The target is a DUF3104 domain-containing protein from Synechococcales.

Target sequence: MQSYKADSMPTENLNQGDCVQLLDEENLFQIIGIDTEHEKCWVRQWPLLPKGSPVFEISIQQIASP

Starting nanobody, numbered sequentially rather than by an antibody scheme: QVQLQESGGGLVQAGGSLRLSCTTSGFIDENSVMSWFRQAPGEEREFVGAIILIVDFPDYADSVEGRFTISRDNAKNTFYLQMNSLKTEDTAVYYCARRNVGERRGYGPDDYDVWGQGTQVTVSS

Structure prediction before any mutation:
């Protein structure tokens, strides 16, 4: 971690379908896709919301270490 | 700015199938979320489904999950909505729409920046 927050999860431990926690978030998010070359991934809130959980882009560095 | 045009609407019996097309005027950026909405008379526009292009991931409203499928044909600059097992409740004007995947956004109509003109689907009993 480059700050006083929890360490970022290493990219080689991330898999499509995994549920992860984001920094400063209490909810879990499901990984829909990963671009390790550009350190990005796409996630949606889990469990799914009744009207659907939108997919959005994050930096992999936003994923909290276990 | 890309332009969107829907086609393929019509009258169909309950239990039947129909395929809608959304033709784009040009290249669609892979950061796009291409979506279908529908609006019945007196109702608000309702999210039907989306495909998040960068991850090739379809997402559907609960009411159509398992019956509707979104696909694309890049060579034709066209997105499709395959509607199977149609119900009278599916009667609506169907719209194609586009937004960026970007930051944390829902599937609300206000988040979309490009809309087609709509195509009518009528499901008779």
């Amino acid at each position: 971690m480059q700050s006083y927050k929890a360490d970022s999860m290493p990219t080689e431990n991330l898999n499509q379908g995994d549920c992860v926690q984001l920094l400063d978030e209490e909810n879990l998010f499901q990984i829909i896709g990963i671009d390790t070359e550009h350190e990005k991934c796409w996630v949606r809130q889990w469990p799914l919301l009744p009207k659907g959980s939108p997919v959005f882009e994050i930096s992999i560095q936003q994923i909290a270490s276990p | 700015q890309v332009q969107l045009q829907e086609s393929g609407g019509g009258l169909v019996q309950a239990g039947g199938s129909l395929r809608l097309s959304c033709t784009t005027s040009g290249f669609i950026d892979e950061n796009s979320v291409m979506s279908w909405f529908r609006q019945a008379p007196g109702e608000e526009r309702e999210f039907v489904g989306a495909i998040i292009l960068i991850v090739d991931f379809p997402d559907y409203a609960d009411s159509v999950e398992g019956r509707f499928t979104i696909s694309r044909d890049n060579a034709k600059n066209t997105f499709y909505l395959q509607m199977n097992s149609l119900k009278t409740e599916d009667t609506a004007v169907y719209y194609c729409a586009r937004r960026n995947v970007g930051e944390r956004r829902g599937y609300g109509p206000d988040d979309y920046d490009v809309w087609g003109q709509g195509t009518q689907v009528t499901v008779s009993s």

All structures and binding effects described here are predicted by computation, and none has been measured.

## Variant 1: V55W, D59N, R104H

The starting nanobody is the first template. Its V55, in CDR2, rests against target I32 and W42, while its D59 grazes target S53. Its R104, in CDR3, forms a salt bridge with target E25 and lies against F29 and F56.

The V55W, D59N, R104H variant is predicted to lose affinity for the target. No reliable bound structure emerges, so any explanation is tentative. Tryptophan may be too bulky for the valine's place, and histidine is shorter than arginine and mostly uncharged.

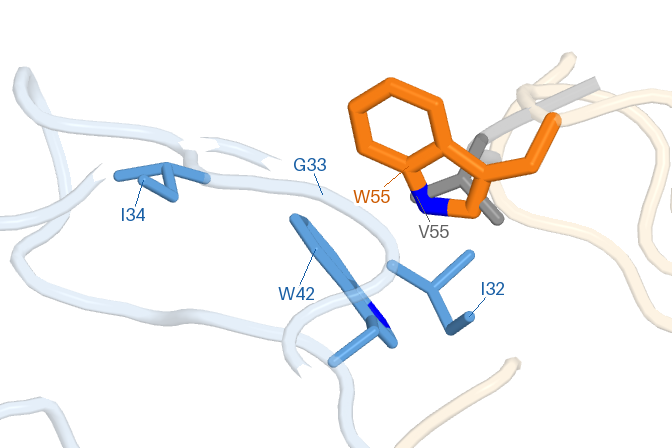
The V55W swap beside target I32, G33, I34 and W42, with the old side chain gray, the new one orange and target residues blue. In every panel, a dashed line is a polar contact in that particular model; the discussion ignores those that don't recur across predictions.

## Variant 2: F57Q, E103L, R104K

Binder F57, in CDR2, covers target I32, R44 and V55. Binder E103 only brushes target F56, next to the salt-bridging R104.

In summary, F57Q with E103L and R104K is a predicted setback. Again the complex cannot be placed with confidence. Glutamine gives up a broad nonpolar face, and lysine keeps arginine's charge without its flat guanidinium group, but neither effect can be separated from E103L.

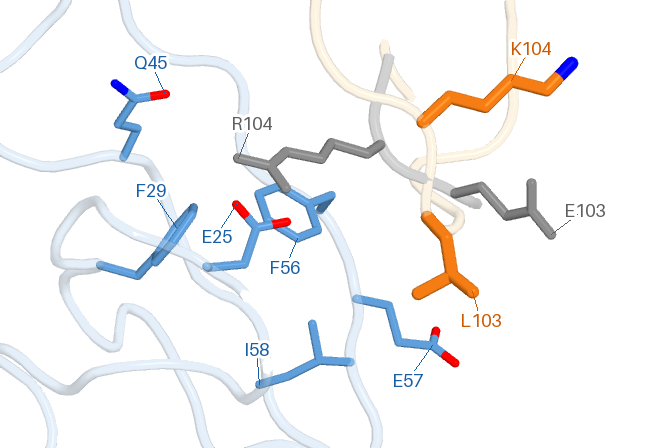
R104K and E103L with target E25, F29, Q45, F56, E57 and I58.

## Variant 3: G106D

G106, in the binder's CDR3, makes only glancing contact with target P54.

Were the binder to take on G106D, the expected result would be little change in binding, so the template stays. The aspartate likewise skims P54. Elsewhere, binder D59 and D62 gain hydrogen bonds to the target backbone at S53 and P50, while binder R104 loses its salt bridge and aromatic packing. These gains and losses may roughly cancel.

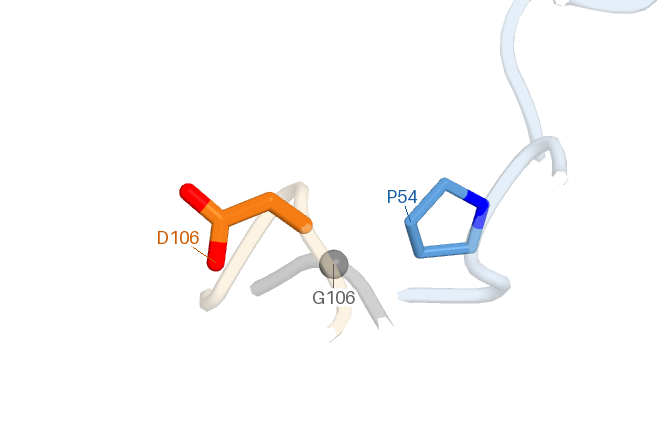
G106D beside target P54.

## Variant 4: I52T, R105G, G106D

Binder I52, in CDR2, sits against target V55. Binder R105 and G106 hardly reach target P54.

In modelled binding, the I52T, R105G, G106D variant is improved, and it becomes the template. Threonine, branched like isoleucine but smaller and more polar, still meets target V55, and the CDR3 pair remains peripheral. The contacts therefore do not explain the gain. Since G106D alone is neutral, the other swaps probably contribute, separately or in combination with it.

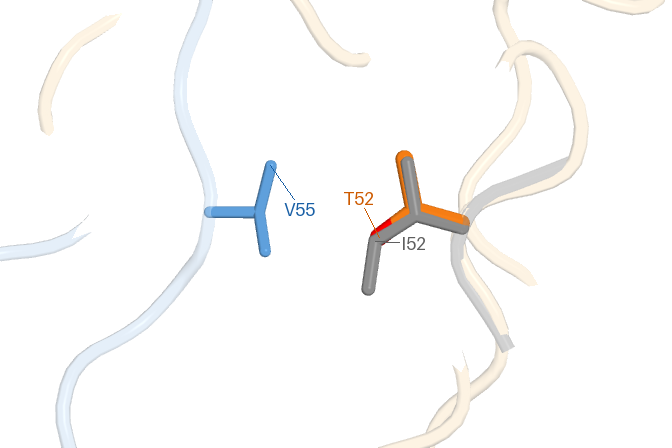
I52T beside target V55.

## Variant 5: G102T

In the new template, CDR3 residue G102 lies just within reach of target E57.

The G102T variant is predicted to gain a great deal of affinity, and it is carried forward. Threonine packs against target E57. Nearby, binder V101 gains contact with target W42 and a backbone-to-backbone hydrogen bond with E57, and binder R99 bonds to the backbone of target V55. Replacing a flexible glycine with a branched residue plausibly steadies the loop along the target's strand, letting its neighbours engage as well.

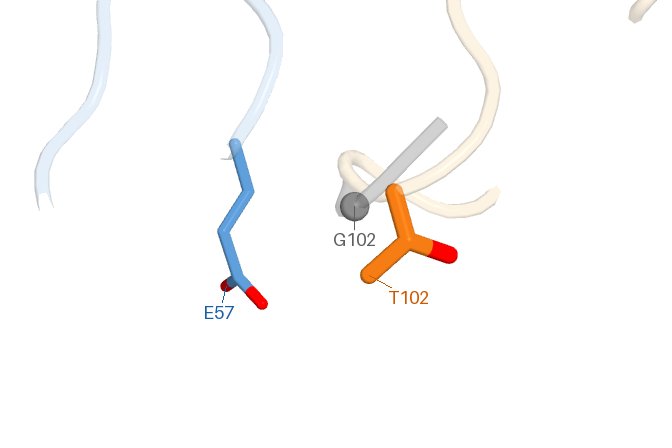
G102T beside target E57.

## Variant 6: F57N

The ring of binder F57 spans target I32, R44 and V55, and here it is swapped alone.

For F57N, the computed verdict is a large setback. Asparagine retains only the contact with I32. Binder D59 and D62 pick up hydrogen bonds to the target backbone, but these do not compensate. A short polar side chain apparently cannot replace a ring that shields this patch from water.

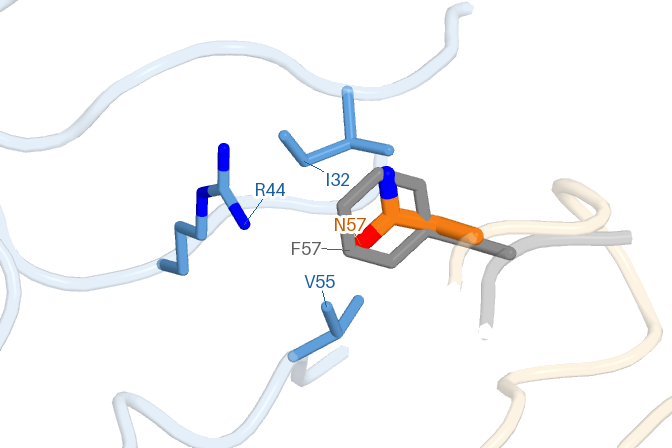
F57N with target I32, R44 and V55.

## Variant 7: V33E, M34I, I54V

Binder V33 and M34, in CDR1, have no consistent contact with the target. Binder I54, in CDR2, leans on target W42.

With V33E, M34I and I54V in place, binding would be expected to improve, and all three enter the template. The smaller valine still reaches W42, E33 grazes target P54, and I34 stays out of contact. Binder R104 adds a hydrogen bond to target Q45, although binder V101 and T102 lose packing. The loops may settle more favorably, but no single swap can be credited.

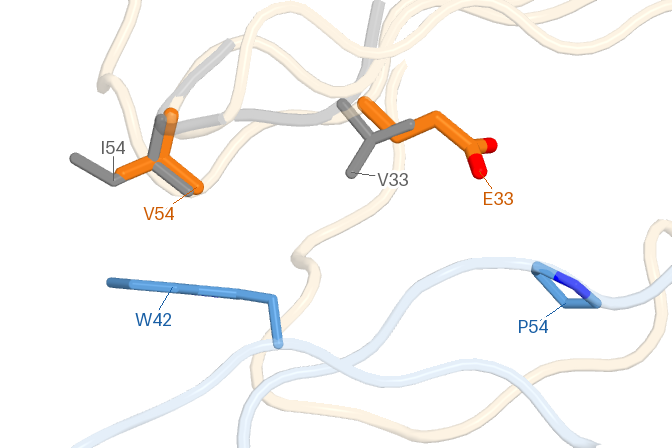
I54V and V33E with target W42 and P54.

## Variant 8: T102I, R104G, D106R

Binder R104 now engages target E25, F29, Q45 and F56. Binder T102 and D106 lightly touch target E57 and P54, respectively.

Predicted binding of the T102I, R104G, D106R variant is severely impaired. The binder shifts on the target. Its R106 finds target L49, but I102 and G104 make only faint contacts, and the hydrogen bonds from its R99 and V101 disappear. Removing the arginine side chain at 104 is a likely cause, though the other swaps may also displace the loop.

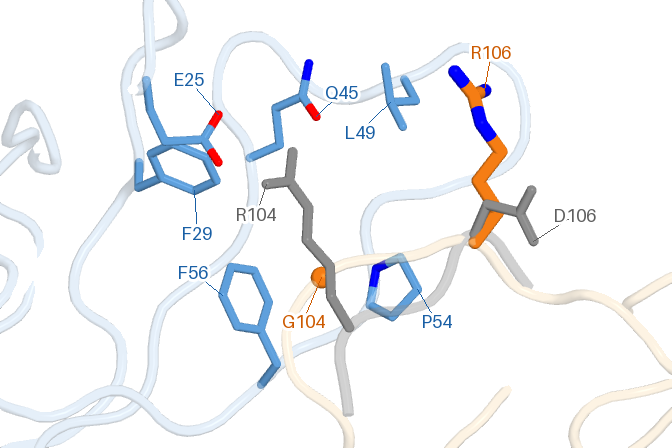
R104G and D106R with target E25, F29, Q45, L49, P54 and F56.

## Variant 9: T52L, F57M, Y107M

Binder T52 meets target V55, and binder F57 covers target I32, R44 and V55. In CDR3, binder Y107 lies along the target loop formed by G52, S53 and P54.

The T52L, F57M, Y107M variant is expected to lose much of its affinity. Leucine adds contact with target W42, and binder D59 gains a salt bridge to target R44. However, M57 trades target R44 and V55 for Q16, and M107 loses target G52. Flexible methionines may be poor substitutes for flat, rigid rings on these surfaces.

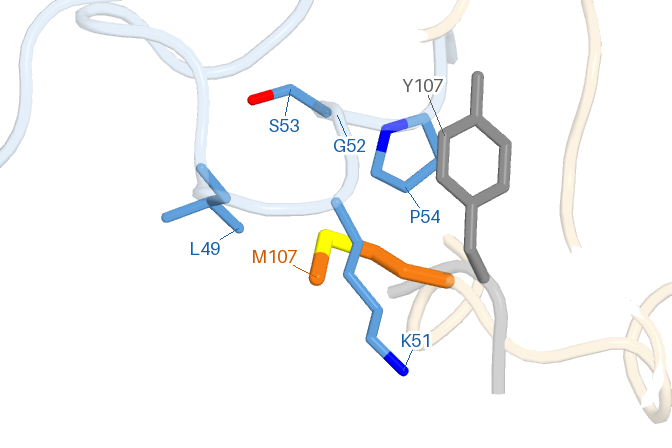
Y107M with target L49, K51, G52, S53 and P54.

## Variant 10: T52R, R104K, Y107F

The template's T52 rests on target V55, its R104 pairs with target E25, and its Y107 follows the target loop from G52 to P54.

Taken together, T52R, R104K and Y107F amount to a large predicted setback. R52 and F107 preserve their predecessors' contacts. Lysine keeps target F29, F56 and Q45 but loses the salt bridge, which suggests that positive charge alone does not secure it. Binder V55 also leaves target I32, perhaps because the long R52 crowds CDR2.

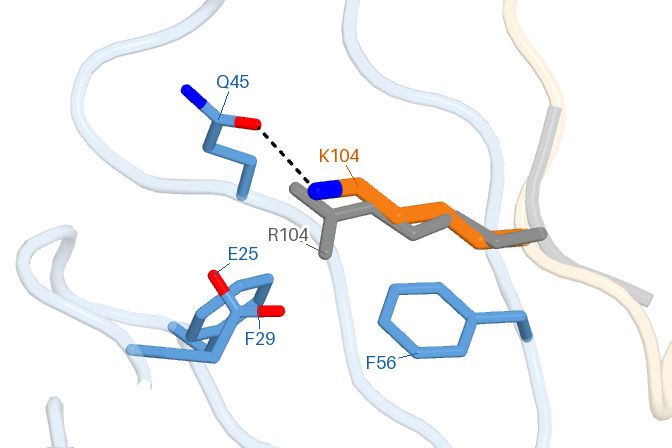
R104K with target E25, F29, Q45 and F56.

## Variant 11: E103K, G105L, D110E

These CDR3 positions have little direct role in the template. Binder E103 skims target F56, binder G105 skims target P54, and binder D110 has no regular partner.

Were the binder to adopt E103K, G105L and D110E, the modelled result would be a loss of binding. K103 bridges to target E25 and contacts F56, while L105 settles on target F29 and F56. Meanwhile, binder R104 loses its own bridge to E25, and binder R99 and V101 lose their hydrogen bonds. The new side chains seem to compete for a site that R104 already fills.

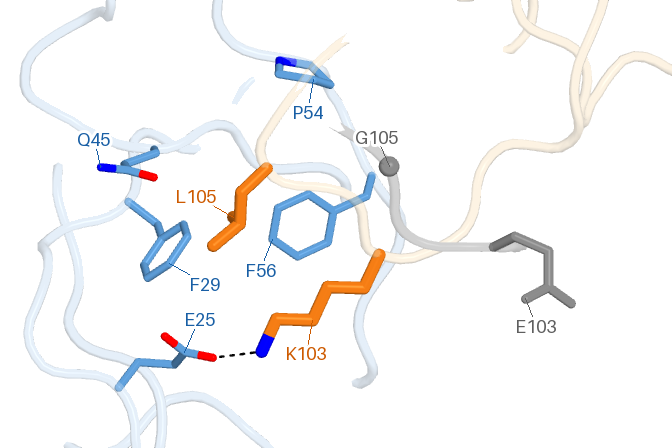
G105L and E103K with target E25, F29, Q45, P54 and F56, the old binder laid onto the new pose.

## Variant 12: V54I, R99Q, V101P

Binder V54 contacts target W42. Binder R99 and V101 hydrogen-bond to the target backbone at V55 and E57, respectively.

In computed binding, the V54I, R99Q, V101P variant is greatly impaired. I54 still meets W42, but Q99 has no lasting contact, P101 only grazes the target, and binder R104 loses its bond to target Q45. Glutamine may be too short to replace arginine, while proline restricts the backbone and lacks an amide hydrogen. Either could loosen CDR3 from the target's strand.

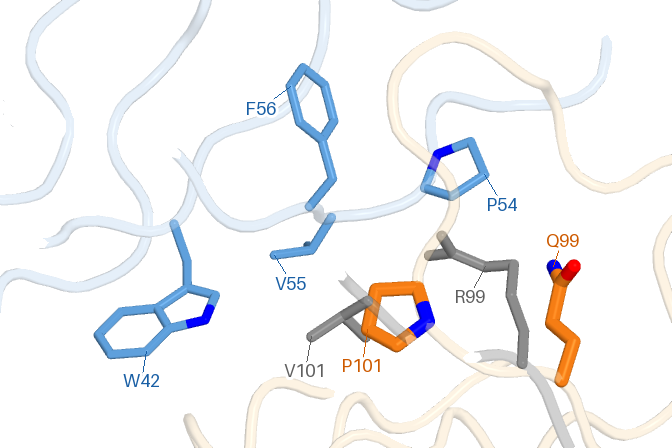
V101P and R99Q with target W42, P54, V55 and F56.

## Variant 13: R99I, V101F, Y107K

Binder R99 and V101 hold the target backbone at V55 and E57, and binder Y107 covers the adjoining target loop.

The R99I, V101F, Y107K variant is predicted to lose affinity sharply. Its bound position is too uncertain for contacts to be read. Chemistry offers possible reasons: an isoleucine side chain cannot donate a hydrogen bond, phenylalanine needs more room than valine, and lysine has no ring to lay against a proline.

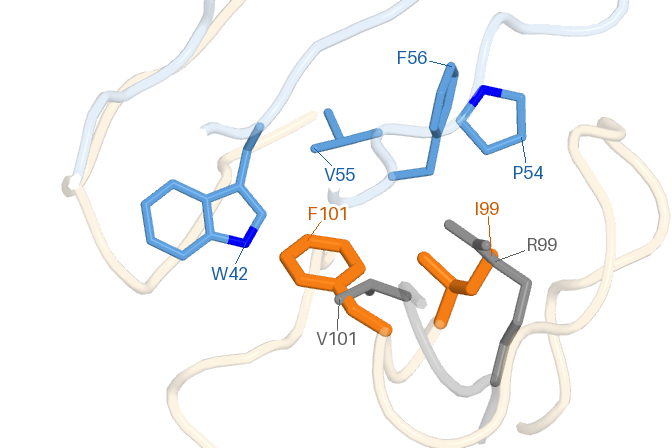
V101F and R99I with target W42, P54, V55 and F56.

## Variant 14: E33F

Binder E33 sits at the margin of the interface, scarcely touching target P54.

The predicted outcome for E33F is a large setback. Phenylalanine does pack against P54, and binder T102 regains packing with target E57. Yet binder R99 loses its hydrogen bond to target V55, and binder R104 its bond to target Q45. Since the R99 bond also forms with valine at position 33, the ring's bulk is a likelier reason for breaking it than the missing charge.

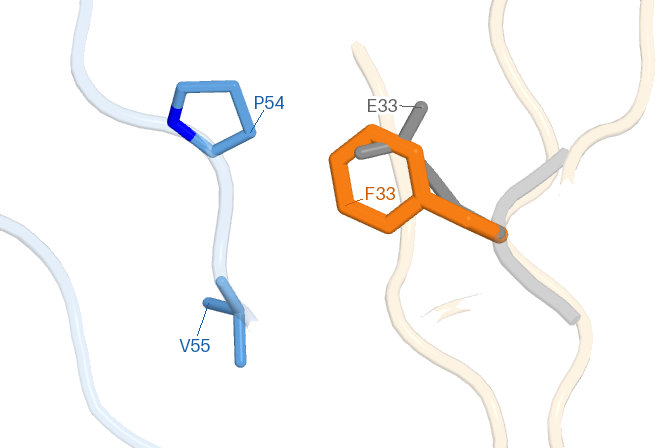
E33F with target P54 and V55.

## Variant 15: V54L, R104Y, Y107L

Binder V54 touches target W42, binder R104 occupies the site around target E25 and F56, and binder Y107 rests on target G52 to P54.

If the binder took on V54L, R104Y and Y107L, a large loss of binding would be expected. No dependable model of the complex results. Tyrosine cannot supply arginine's charge, and leucine at 107 offers no flat face, but the share of each swap is unknown.

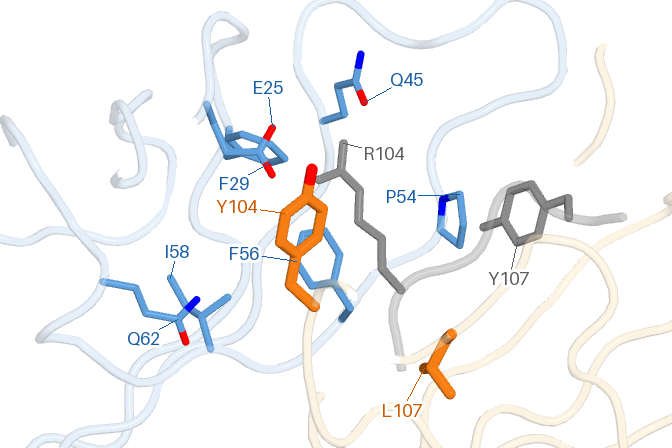
R104Y and Y107L with target E25, F29, Q45, P54, F56, I58 and Q62, the variant laid onto the earlier design's pose.

## Variant 16: E33A, T52V, R99G

Binder E33 brushes target P54. Binder T52 packs against target V55, whose backbone accepts a hydrogen bond from binder R99.

Modelled binding of the E33A, T52V, R99G variant is strongly impaired. Valine preserves the threonine's contact, but A33 and G99 have no stable partners, and a new hydrogen bond from binder N31 to target E57 does not offset the change. Loss of the R99 side chain is a plausible cause, though it is never tested alone.

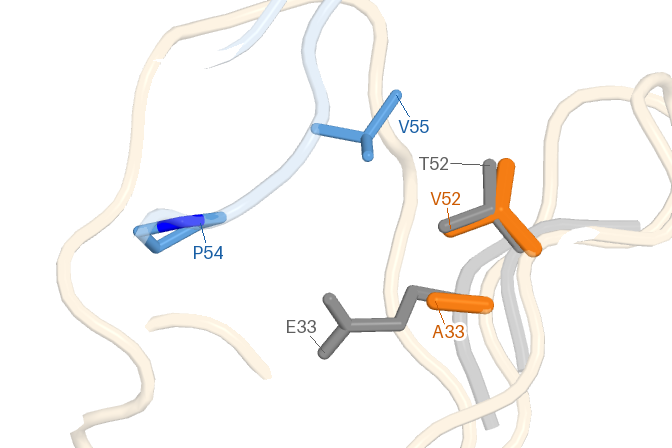
T52V and E33A with target P54 and V55.

## What the target asks of a binder

The best design is variant 7, which is predicted to bind far better than the starting nanobody. It carries V33E, M34I, I52T, I54V, G102T, R105G and G106D, and its interface is modelled with confidence.

Final sequence: QVQLQESGGGLVQAGGSLRLSCTTSGFIDENSEISWFRQAPGEEREFVGAITLVVDFPDYADSVEGRFTISRDNAKNTFYLQMNSLKTEDTAVYYCARRNVTERGDYGPDDYDVWGQGTQVTVSS

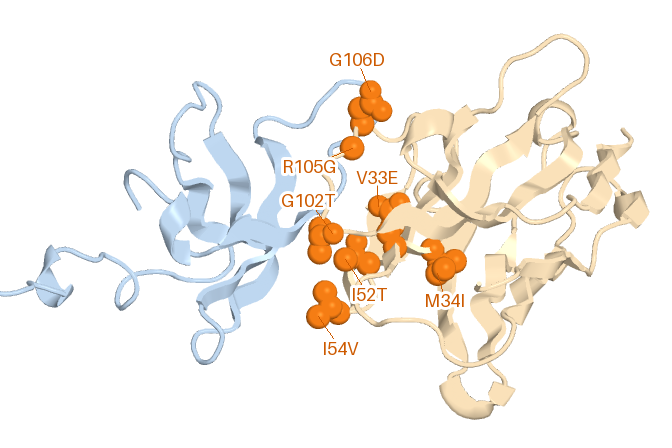
The whole final complex, with the target pale blue, the binder pale orange and side chains that differ from the start as orange spheres.

In CDR2, the predictions favor compact, branched side chains at binder positions 52, 54 and 55, and an aromatic ring at 57. Together these cover target I32, W42, R44 and V55.

In CDR3, they favor a loop held against the target backbone by R99 and V101, with threonine preferred to glycine at 102. Arginine suits position 104, where it combines a salt bridge to target E25, a hydrogen bond to Q45 and packing against F29 and F56. Tyrosine at 107 covers the target loop from G52 to P54. The evidence is most direct for binder F57 and T102, whose effects are isolated by single swaps.

The predictions argue against a small polar residue at binder position 57 or a bulky ring at 33, and against combinations that replace R99, V101, R104 or Y107. They also disfavor extra contacts won at the expense of the hydrogen bonds between CDR3 and the target backbone.